Side chains at the interface of a nanobody and an Idiomarina DUF4165 protein

A methionine sits at the heart of this site on the DUF4165 domain-containing protein from Idiomarina, in a stretch of strand made of nonpolar residues. The binder is a nanobody that meets it mainly through two loops, CDR2 and CDR3. Every structure and outcome here is computed, and none is measured.

Target sequence: MNINFKASVAVLGLLASLPSIAAETFHVASSIYQNGELVESPVMIVEADKKAYMTIGDDFSYELTVSPNADQTVQVKTALTVNQVSASPVLTVAYDKQASVEVGKTKLTVRVNQYNGS

Starting nanobody: QVQLQESGGGLVQPGGSLRLSCAASGFTVSSYIMNWVRQAPGEGREWVSSISRDGRRKYYADSVKGRFTIARDNVKNTLYLLMDSLKSDDTAVYYCARSPEIMLHLTSLLDSWGQGTQVTVSS

The two are predicted to dock like this:
Amino acid sequence: MNINFKASVAVLGLLASLPSIAAETFHVASSIYQNGELVESPVMIVEADKKAYMTIGDDFSYELTVSPNADQTVQVKTALTVNQVSASPVLTVAYDKQASVEVGKTKLTVRVNQYNGS
Amino acid sequence: QVQLQESGGGLVQPGGSLRLSCAASGFTVSSYIMNWVRQAPGEGREWVSSISRDGRRKYYADSVKGRFTIARDNVKNTLYLLMDSLKSDDTAVYYCARSPEIMLHLTSLLDSWGQGTQVTVSS
């Protein structure tokens, strides 16, 4: 829908009538394991395509970006550092399905849903 | 009678530092996720940082990562934003706000706002 309104930009500023679109948002439940032990399990509500950082002290950082795909899946790009051990897993997951990836000693599990406040 | 009162803003040169404070009354800061949000002249509101209820998880927008630190003092019931390496792009009114969940990059769902404190970074 929004693309159709952009096609008329050259026609004298019709942009004033474009509808407002809320950015797509996601509920992301993560579990981070190191050596088989659960380290953290944050729940976050994030906006599509915007990177954010989460830290705990000096020894934990978690960076994530969620990008929707056309096929009812999302790409989850992450960067993790846990006790000086870093990994940058990328996952593709269908809504409300758990996906997991292990990189060395680190395991990341995610479940992503569209966020609507319900 | 939830109230949030920001202070500590001012005029500072690029590269300078400021500490913002947000005194809370009518609720306990450790019972909520606390957030800093800013609004530059002519711009929409921009989420800056959040801290979890237990204070362990600290969240930052990419634009302030490594320069700003969120902190909380539960005894004084006060939220802080420690700002270092300030740039002209950091010029804004800074607000604190609370929320029931971590709302990264979403300012429309935050409840209870203070009146704001002006930060101006100018040479």
């Amino acid at each position: 829908m929004n693309i159709n309104f952009k096609a008329s930009v050259a026609v004298l500023g019709l942009l004033a009538s474009l509808p407002s679109i809320a950015a797509e948002t996601f509920h992301v439940a993560s579990s981070i394991y190191q050596n088989g032990e659960l380290v953290e399990s944050p729940v976050m509500i994030v906006e599509a395509d915007k990177k954010a950082y989460m830290t705990i002290g000096d020894d934990f950082s978690y960076e994530l970006t969620v990008s929707p795909n056309a096929d009812q899946t999302v790409q989850v790009k992450t960067a993790l550092t846990v006790n000086q051990v870093s990994a940058s897993p990328v996952l593709t997951v269908a809504y409300d399905k758990q996906a997991s990836v292990e990189v060395g000693k680190t395991k990341l599990t995610v479940r992503v849903n569209q966020y609507n406040g319900s | 009678q939830v109230q949030l009162q920001e202070s500590g803003g001012g005029l500072v040169q690029p590269g300078g530092s400021l500490r913002l404070s947000c005194a809370a009354s009518g609720f306990t800061v450790s019972s909520y996720i606390m957030n800093w949000v800013r609004q530059a002249p002519g711009e929409g509101r921009e989420w800056v940082s959040s801290i979890s209820r237990d204070g362990r998880r600290k969240y930052y927008a990419d634009s302030v990562k490594g320069r700003f630190t969120i902190a909380r003092d539960n005894v004084k019931n006060t939220l802080y934003l420690l700002m270092d390496s300030l740039k002209s792009d950091d010029t804004a009114v800074y607000y604190c706000a609370r929320s029931p969940e971590i709302m990264l990059h979403l300012t429309s769902l935050l409840d209870s706002w203070g009146q704001g404190t002006q930060v101006t970074v100018s040479s």

Residues are numbered sequentially along each chain, without an antibody numbering scheme. In the starting model, CDR2 touches that methionine, Met44, along with target residues from Glu40 to Ile56, while CDR3 gathers around the target's Ile45. Substitutions are always in the binder, and each variant is compared with its parent, the best design up to that point.

1. The first variant has aspartate in place of Leu104, a CDR3 residue that rests against the target's Val46 and Ala52 and shares a backbone hydrogen bond with its Ile45. The substitution is predicted to make the nanobody bind worse, and the parent stays. No reliable model of the complex emerges. A likely reason is that a carboxylate gives up water at this nonpolar patch and gets little in return.

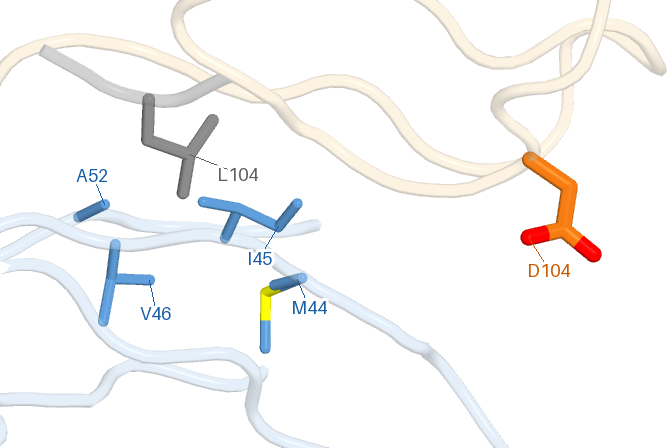
Aspartate in place of Leu104, overlaid on the parent's pose, with the old side chain gray, the new one orange, and target Met44, Ile45, Val46 and Ala52 blue. Only one of the repeated predictions is pictured each time, with dashes for its possible hydrogen bonds; a bond that most other predictions lack is treated as absent in the text.

2. In CDR2, asparagine goes in place of Tyr59, whose ring lies against the target's Met44 and Met54. This variant's predicted affinity falls sharply, and it is set aside. Its placement on the target is uncertain. Methionines pack well against aromatic rings, and a small polar amide probably cannot cover the pair as tyrosine does.

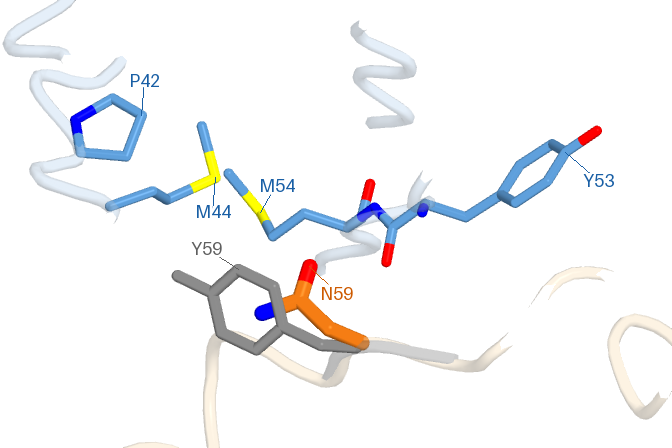
Asparagine in place of Tyr59, overlaid on the parent's pose near target Met44 and Met54.

3. Proline goes in place of Arg57, which forms a salt bridge with the target's Glu40 and lies along its Pro42, Met54 and Ile56. Once proline is introduced, the nanobody is expected to be a weaker binder, so arginine stays. The complex cannot be modelled with confidence. Proline lacks both the charge and the reach of arginine, and it may also distort the CDR2 backbone.

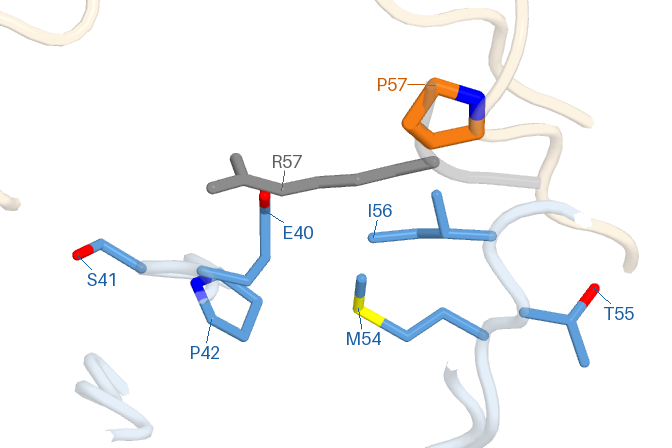
Proline in place of Arg57, with target Glu40, Pro42, Met54 and Ile56.

4. This variant carries serine in place of Leu106, a CDR3 residue touching the target's Thr25. Computed affinity stays about level with that of the parent, which is kept. Ser106 has no lasting contact with the target. Elsewhere, binder His105 meets target Ala52, and binder Asp62 lets go of target Tyr53. The leucine's contact seems to contribute little in this setting.

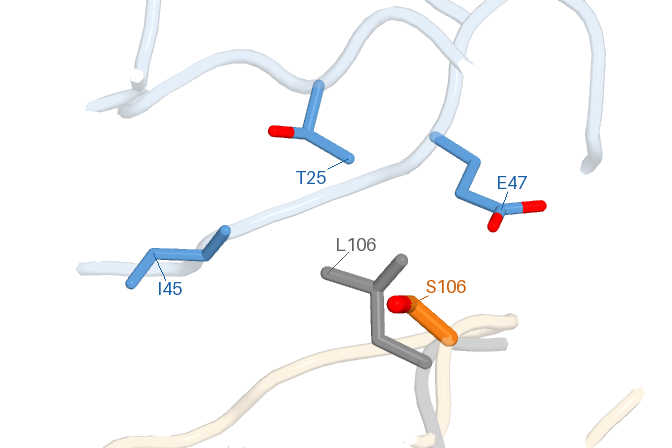
Serine in place of Leu106, with target Thr25, Ile45 and Glu47.

5. Valine goes in place of Leu104, the residue that touches target Val46 and Ala52 and bonds to the Ile45 backbone. The predicted outcome is a gain in binding, and this variant becomes the parent. Val104 keeps those contacts and adds target Met44. Binder Tyr60 also settles against target Tyr53 as binder Asp62 leaves it. Valine is nonpolar and favors an extended backbone, which may suit pairing with the target's strand.

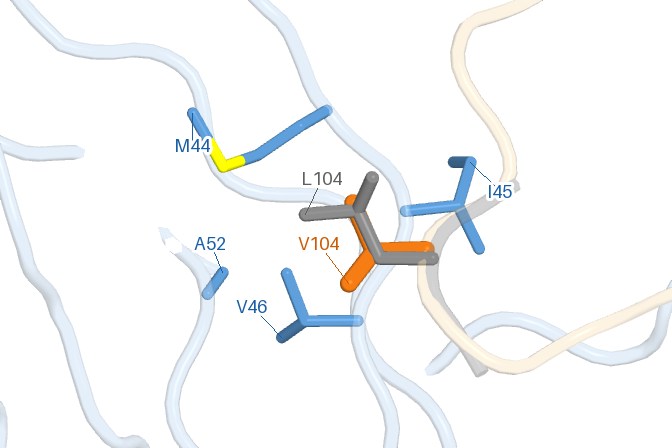
Valine in place of Leu104, with target Met44, Ile45, Val46 and Ala52.

6. Three CDR2 substitutions come together: serine in place of Arg56, glycine in place of Arg57 and threonine in place of Lys58. Both arginines pair with target Glu40, and the lysine's backbone bonds to that of target Thr55. The set is predicted to make binding far worse and is dropped. No dependable pose is found. Losing both salt bridges is a plausible cause, although the three effects cannot be separated.

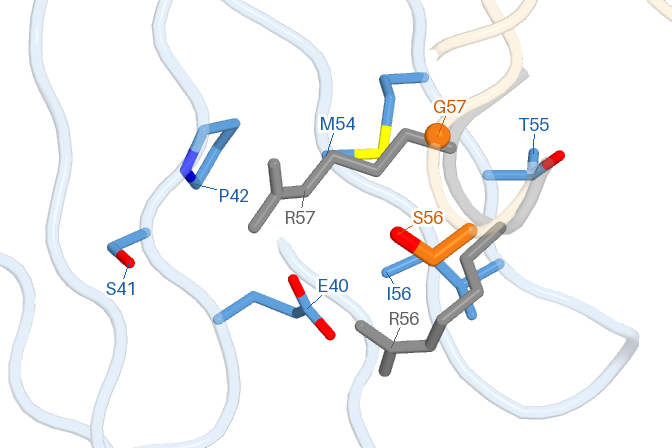
Serine in place of Arg56 and glycine in place of Arg57, overlaid on the parent's pose near target Glu40 and Pro42.

7. Phenylalanine goes in place of Ile102, which in this parent touches target Met44 and makes a backbone hydrogen bond with target Ile45. The variant's modelled affinity decreases, so isoleucine remains. With no trustworthy structure, contacts cannot explain the result. The ring may be too bulky for this spot.

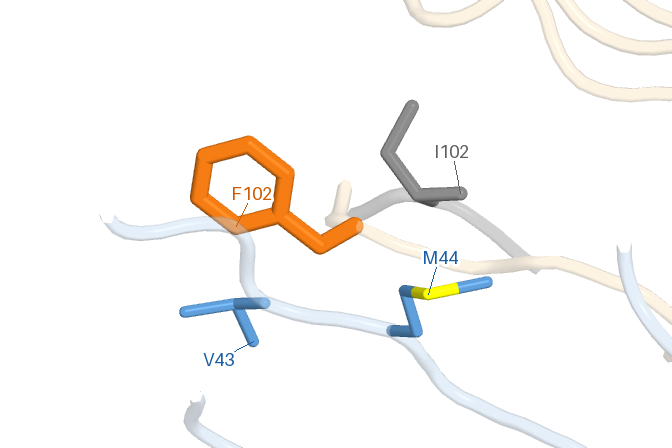
Phenylalanine in place of Ile102, with target Val43 and Met44.

8. Next is glutamine in place of His105, which leans on the target's Glu47 and Lys50 and hydrogen bonds to its Lys51 backbone. With glutamine introduced, the nanobody is predicted to be a much tighter binder, and it becomes the parent. Gln105 hydrogen bonds to the target backbone at Glu47, Lys50 and Lys51, touches Val46, and pairs its own backbone with that of Ile45. Binder Ile102 gives up its bond to target Ile45 and instead rests against that residue and Val43. A flexible amide can donate and accept hydrogen bonds at once, which probably suits this cluster of backbone groups.

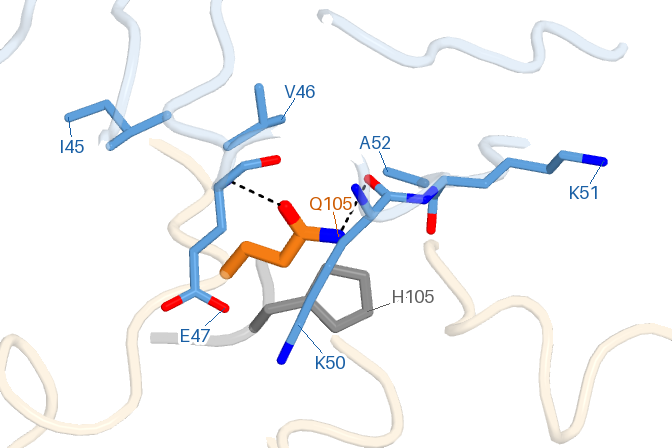
Glutamine in place of His105, with target Ile45, Val46, Glu47, Lys50 and Lys51.

9. This variant combines glutamate in place of Arg57, histidine in place of Tyr59 and threonine in place of Ile102. On the target, the arginine pairs with Glu40, the tyrosine covers both methionines, and the isoleucine touches Val43, Met44 and Ile45. Predicted affinity is greatly diminished, and the parent stands. The variant has no convincing placement. Charge repulsion and lost nonpolar contact could both contribute.

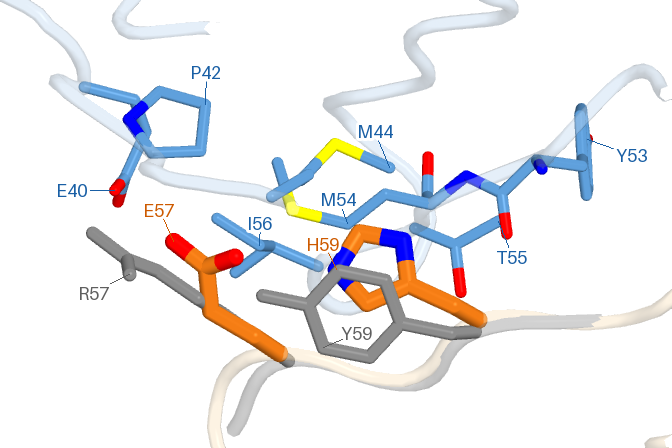
Glutamate in place of Arg57 and histidine in place of Tyr59, overlaid on the parent's pose near target Glu40, Met44 and Met54.

10. Isoleucine goes in place of Tyr59, the ring against target Met44 and Met54. The computed outcome is a large loss of binding, so tyrosine is kept. Ile59 still touches both methionines, while binder Ile102 loses its packing against target Val43 and Ile45, and binder Met103 leaves target Met44. Nonpolar contact alone is apparently insufficient at position 59, where the breadth of a flat ring may matter.

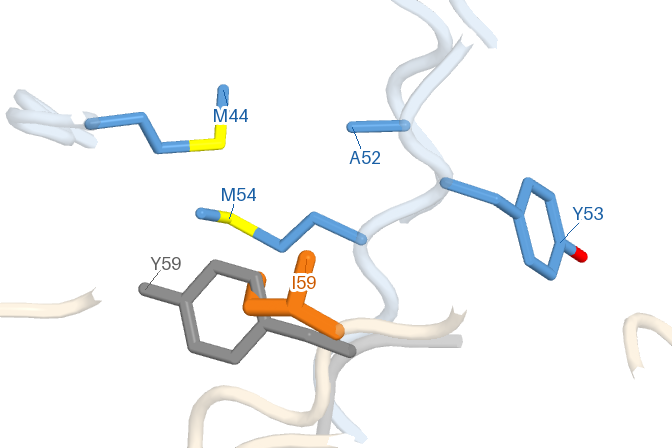
Isoleucine in place of Tyr59, with target Met44 and Met54.

11. Here glutamate in place of Arg57 is the only substitution, at the position that pairs with target Glu40 and lies along Pro42, Met54 and Ile56. It is predicted to make the nanobody bind far worse and is not kept. No pose can be trusted, but placing one carboxylate near another likely turns attraction into repulsion. This substitution suffices for a large predicted loss without its companions from variant 9.

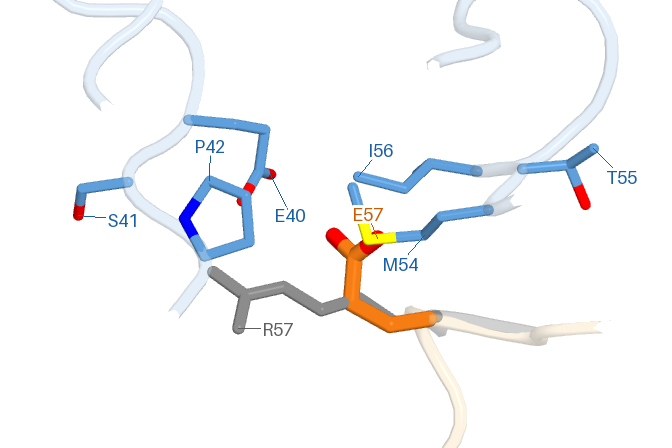
Glutamate in place of Arg57, overlaid on the parent's pose near target Glu40, Pro42 and Ile56.

12. Asparagine goes in place of Gln105, which touches target Val46 and bonds to the target backbone at Ile45, Glu47, Lys50 and Lys51. The variant's predicted affinity decreases, and glutamine stays. Asn105 rests against target Lys50 and keeps only the hydrogen bond to Lys51. It offers the same amide on a chain one carbon shorter, so reach is the likely difference.

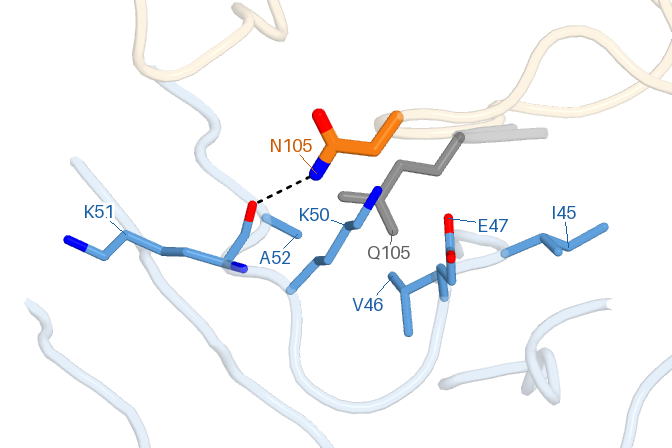
Asparagine in place of Gln105, with target Ile45, Glu47, Lys50 and Lys51.

13. Tyrosine goes in place of Met103, which touches target Met44 and pairs with the backbone of target Ile45. Once it is introduced, the nanobody is modelled as a far weaker binder, and the parent is retained. Tyr103 lies against Ile45 but loses both earlier interactions, while binder residues 102 and 104 take up backbone bonds to Ile45. This suggests that the loop accommodates tyrosine by adopting a less favorable alignment along the strand.

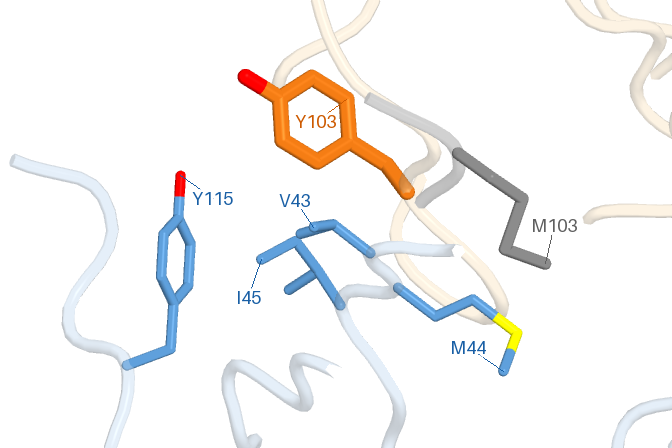
Tyrosine in place of Met103, with target Met44, Ile45 and Tyr115.

14. This variant has leucine in place of Tyr59, phenylalanine in place of Ile102 and glutamate in place of Gln105. The old residues contact, respectively, the target's two methionines, its Val43 to Ile45 stretch, and its backbone around Glu47 and Lys51. Expected affinity falls far below that of the parent, which stays. The complex has no reliable model, and no single substitution can be blamed. One possible factor is that a charged glutamate side chain cannot donate hydrogen bonds as glutamine does.

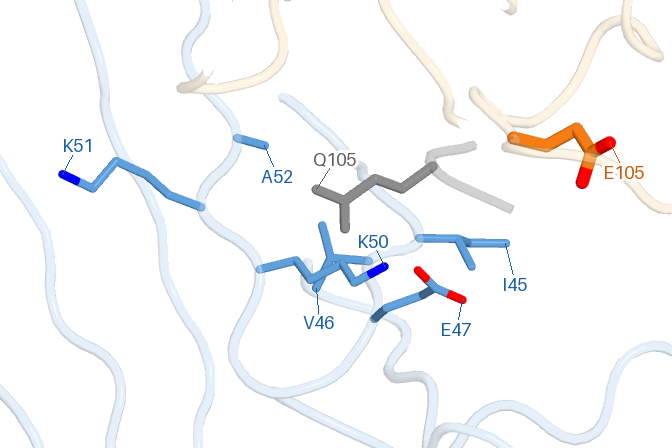
Glutamate in place of Gln105, overlaid on the parent's pose near target Glu47, Lys50 and Lys51.

15. CDR3 receives phenylalanine in place of Met103, isoleucine in place of Leu106 and glutamate in place of Asp111. The methionine contacts target Met44 and the Ile45 backbone, the leucine touches target Thr25 and Glu47, and the aspartate has no consistent target partner. The predicted outcome is a gain in binding, and all three pass into the new parent. Phe103 keeps the methionine's contacts and adds target Ala52. Ile106 lies against target Thr25, Ile45 and Val46, while Glu111 also lacks a steady partner. Broader nonpolar packing is a plausible explanation, though no substitution is tested alone.

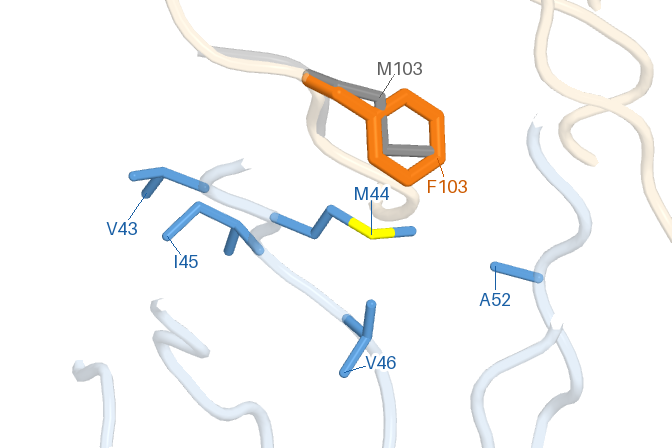
Phenylalanine in place of Met103, with target Met44, Ile45 and Ala52.

16. Glutamine in place of Arg57 and threonine in place of Tyr59 come with proline in place of Ile106. The old residues' target partners include Glu40 for the arginine, both methionines for the tyrosine, and Thr25, Ile45 and Val46 for the isoleucine. The combination is predicted to make binding much worse and is not carried forward. Its pose is unresolved. The missing charge, the missing ring and a constrained CDR3 backbone may each play a part.

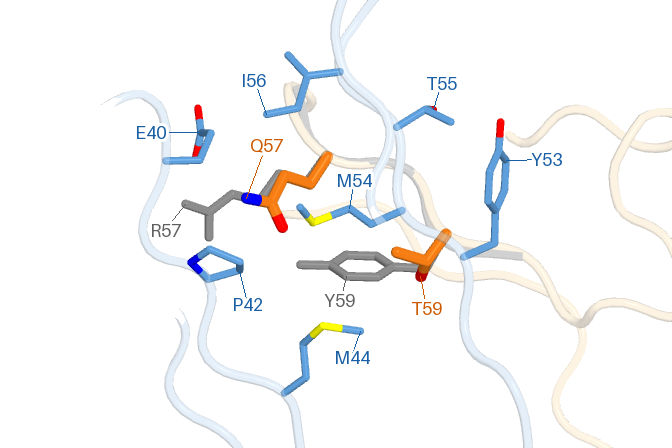
Glutamine in place of Arg57 and threonine in place of Tyr59, overlaid on the parent's pose near target Glu40, Met44 and Met54.

17. This variant carries tyrosine in place of Phe103, valine in place of Ile106 and proline in place of Ser108. The phenylalanine contacts target Met44, Ile45 and Ala52, the isoleucine touches target Thr25, Ile45 and Val46, and the serine has no stable target contact. Predicted affinity drops steeply, so the parent stays. The nanobody shifts on the target: Tyr103 lies against target Ile45 and Tyr115 and hydrogen bonds to the latter, Val106 touches target Thr25, Val46 and Glu47, and Pro108 remains unengaged. Binder Gln105 loses its backbone bond to target Ile45. The resemblance to variant 13 suggests that the tyrosine's hydroxyl is poorly tolerated near target Met44, although the other substitutions may contribute.

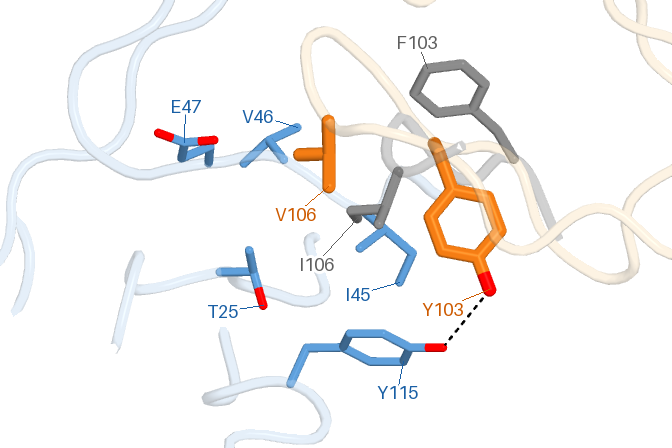
Tyrosine in place of Phe103 and valine in place of Ile106, with the parent overlaid on the variant's pose near target Thr25, Ile45 and Tyr115.

The best design overall is variant 15, which differs from the start by Phe103, Val104, Gln105, Ile106 and Glu111. It is predicted to bind far better than the starting nanobody, and its interface is modelled with confidence.

Final nanobody: QVQLQESGGGLVQPGGSLRLSCAASGFTVSSYIMNWVRQAPGEGREWVSSISRDGRRKYYADSVKGRFTIARDNVKNTLYLLMDSLKSDDTAVYYCARSPEIFVQITSLLESWGQGTQVTVSS

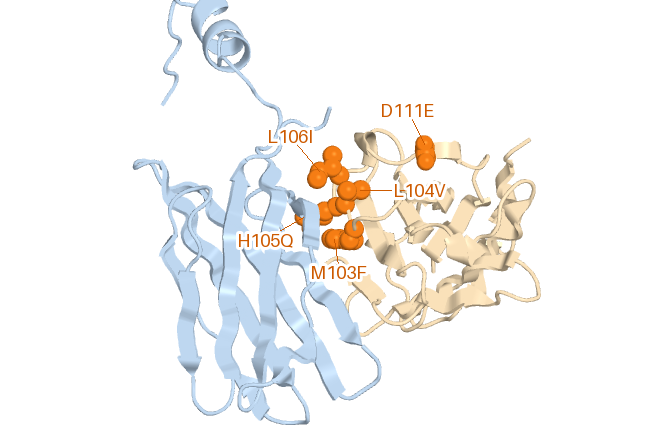
The whole final complex, with the target pale blue, the binder pale orange and the side chains that differ from the start as orange spheres.

The predictions favor a binder that pairs with the target's strands and covers the nonpolar side chains along them. On the CDR2 side, the backbones of binder Lys58 and Tyr60 bond to target Thr55 and Tyr53. Around that pairing, the models favor arginines facing target Glu40, with direct evidence for binder position 57 and only a combined test for 56. They also favor tyrosine at 59, over target Met44 and Met54.

In CDR3, the predictions favor isoleucine at 102 and a compact, nonpolar valine at 104, both beside target Ile45. At 105 they favor glutamine, whose amide reaches the target backbone at Glu47, Lys50 and Lys51. Phenylalanine at 103 and isoleucine at 106 are supported only as a set with Glu111. The substitutions to avoid, on these predictions, are glutamate or proline at 57, a small polar or branched aliphatic residue at 59, phenylalanine at 102, tyrosine at 103, a negative charge at 104 and a shorter amide at 105.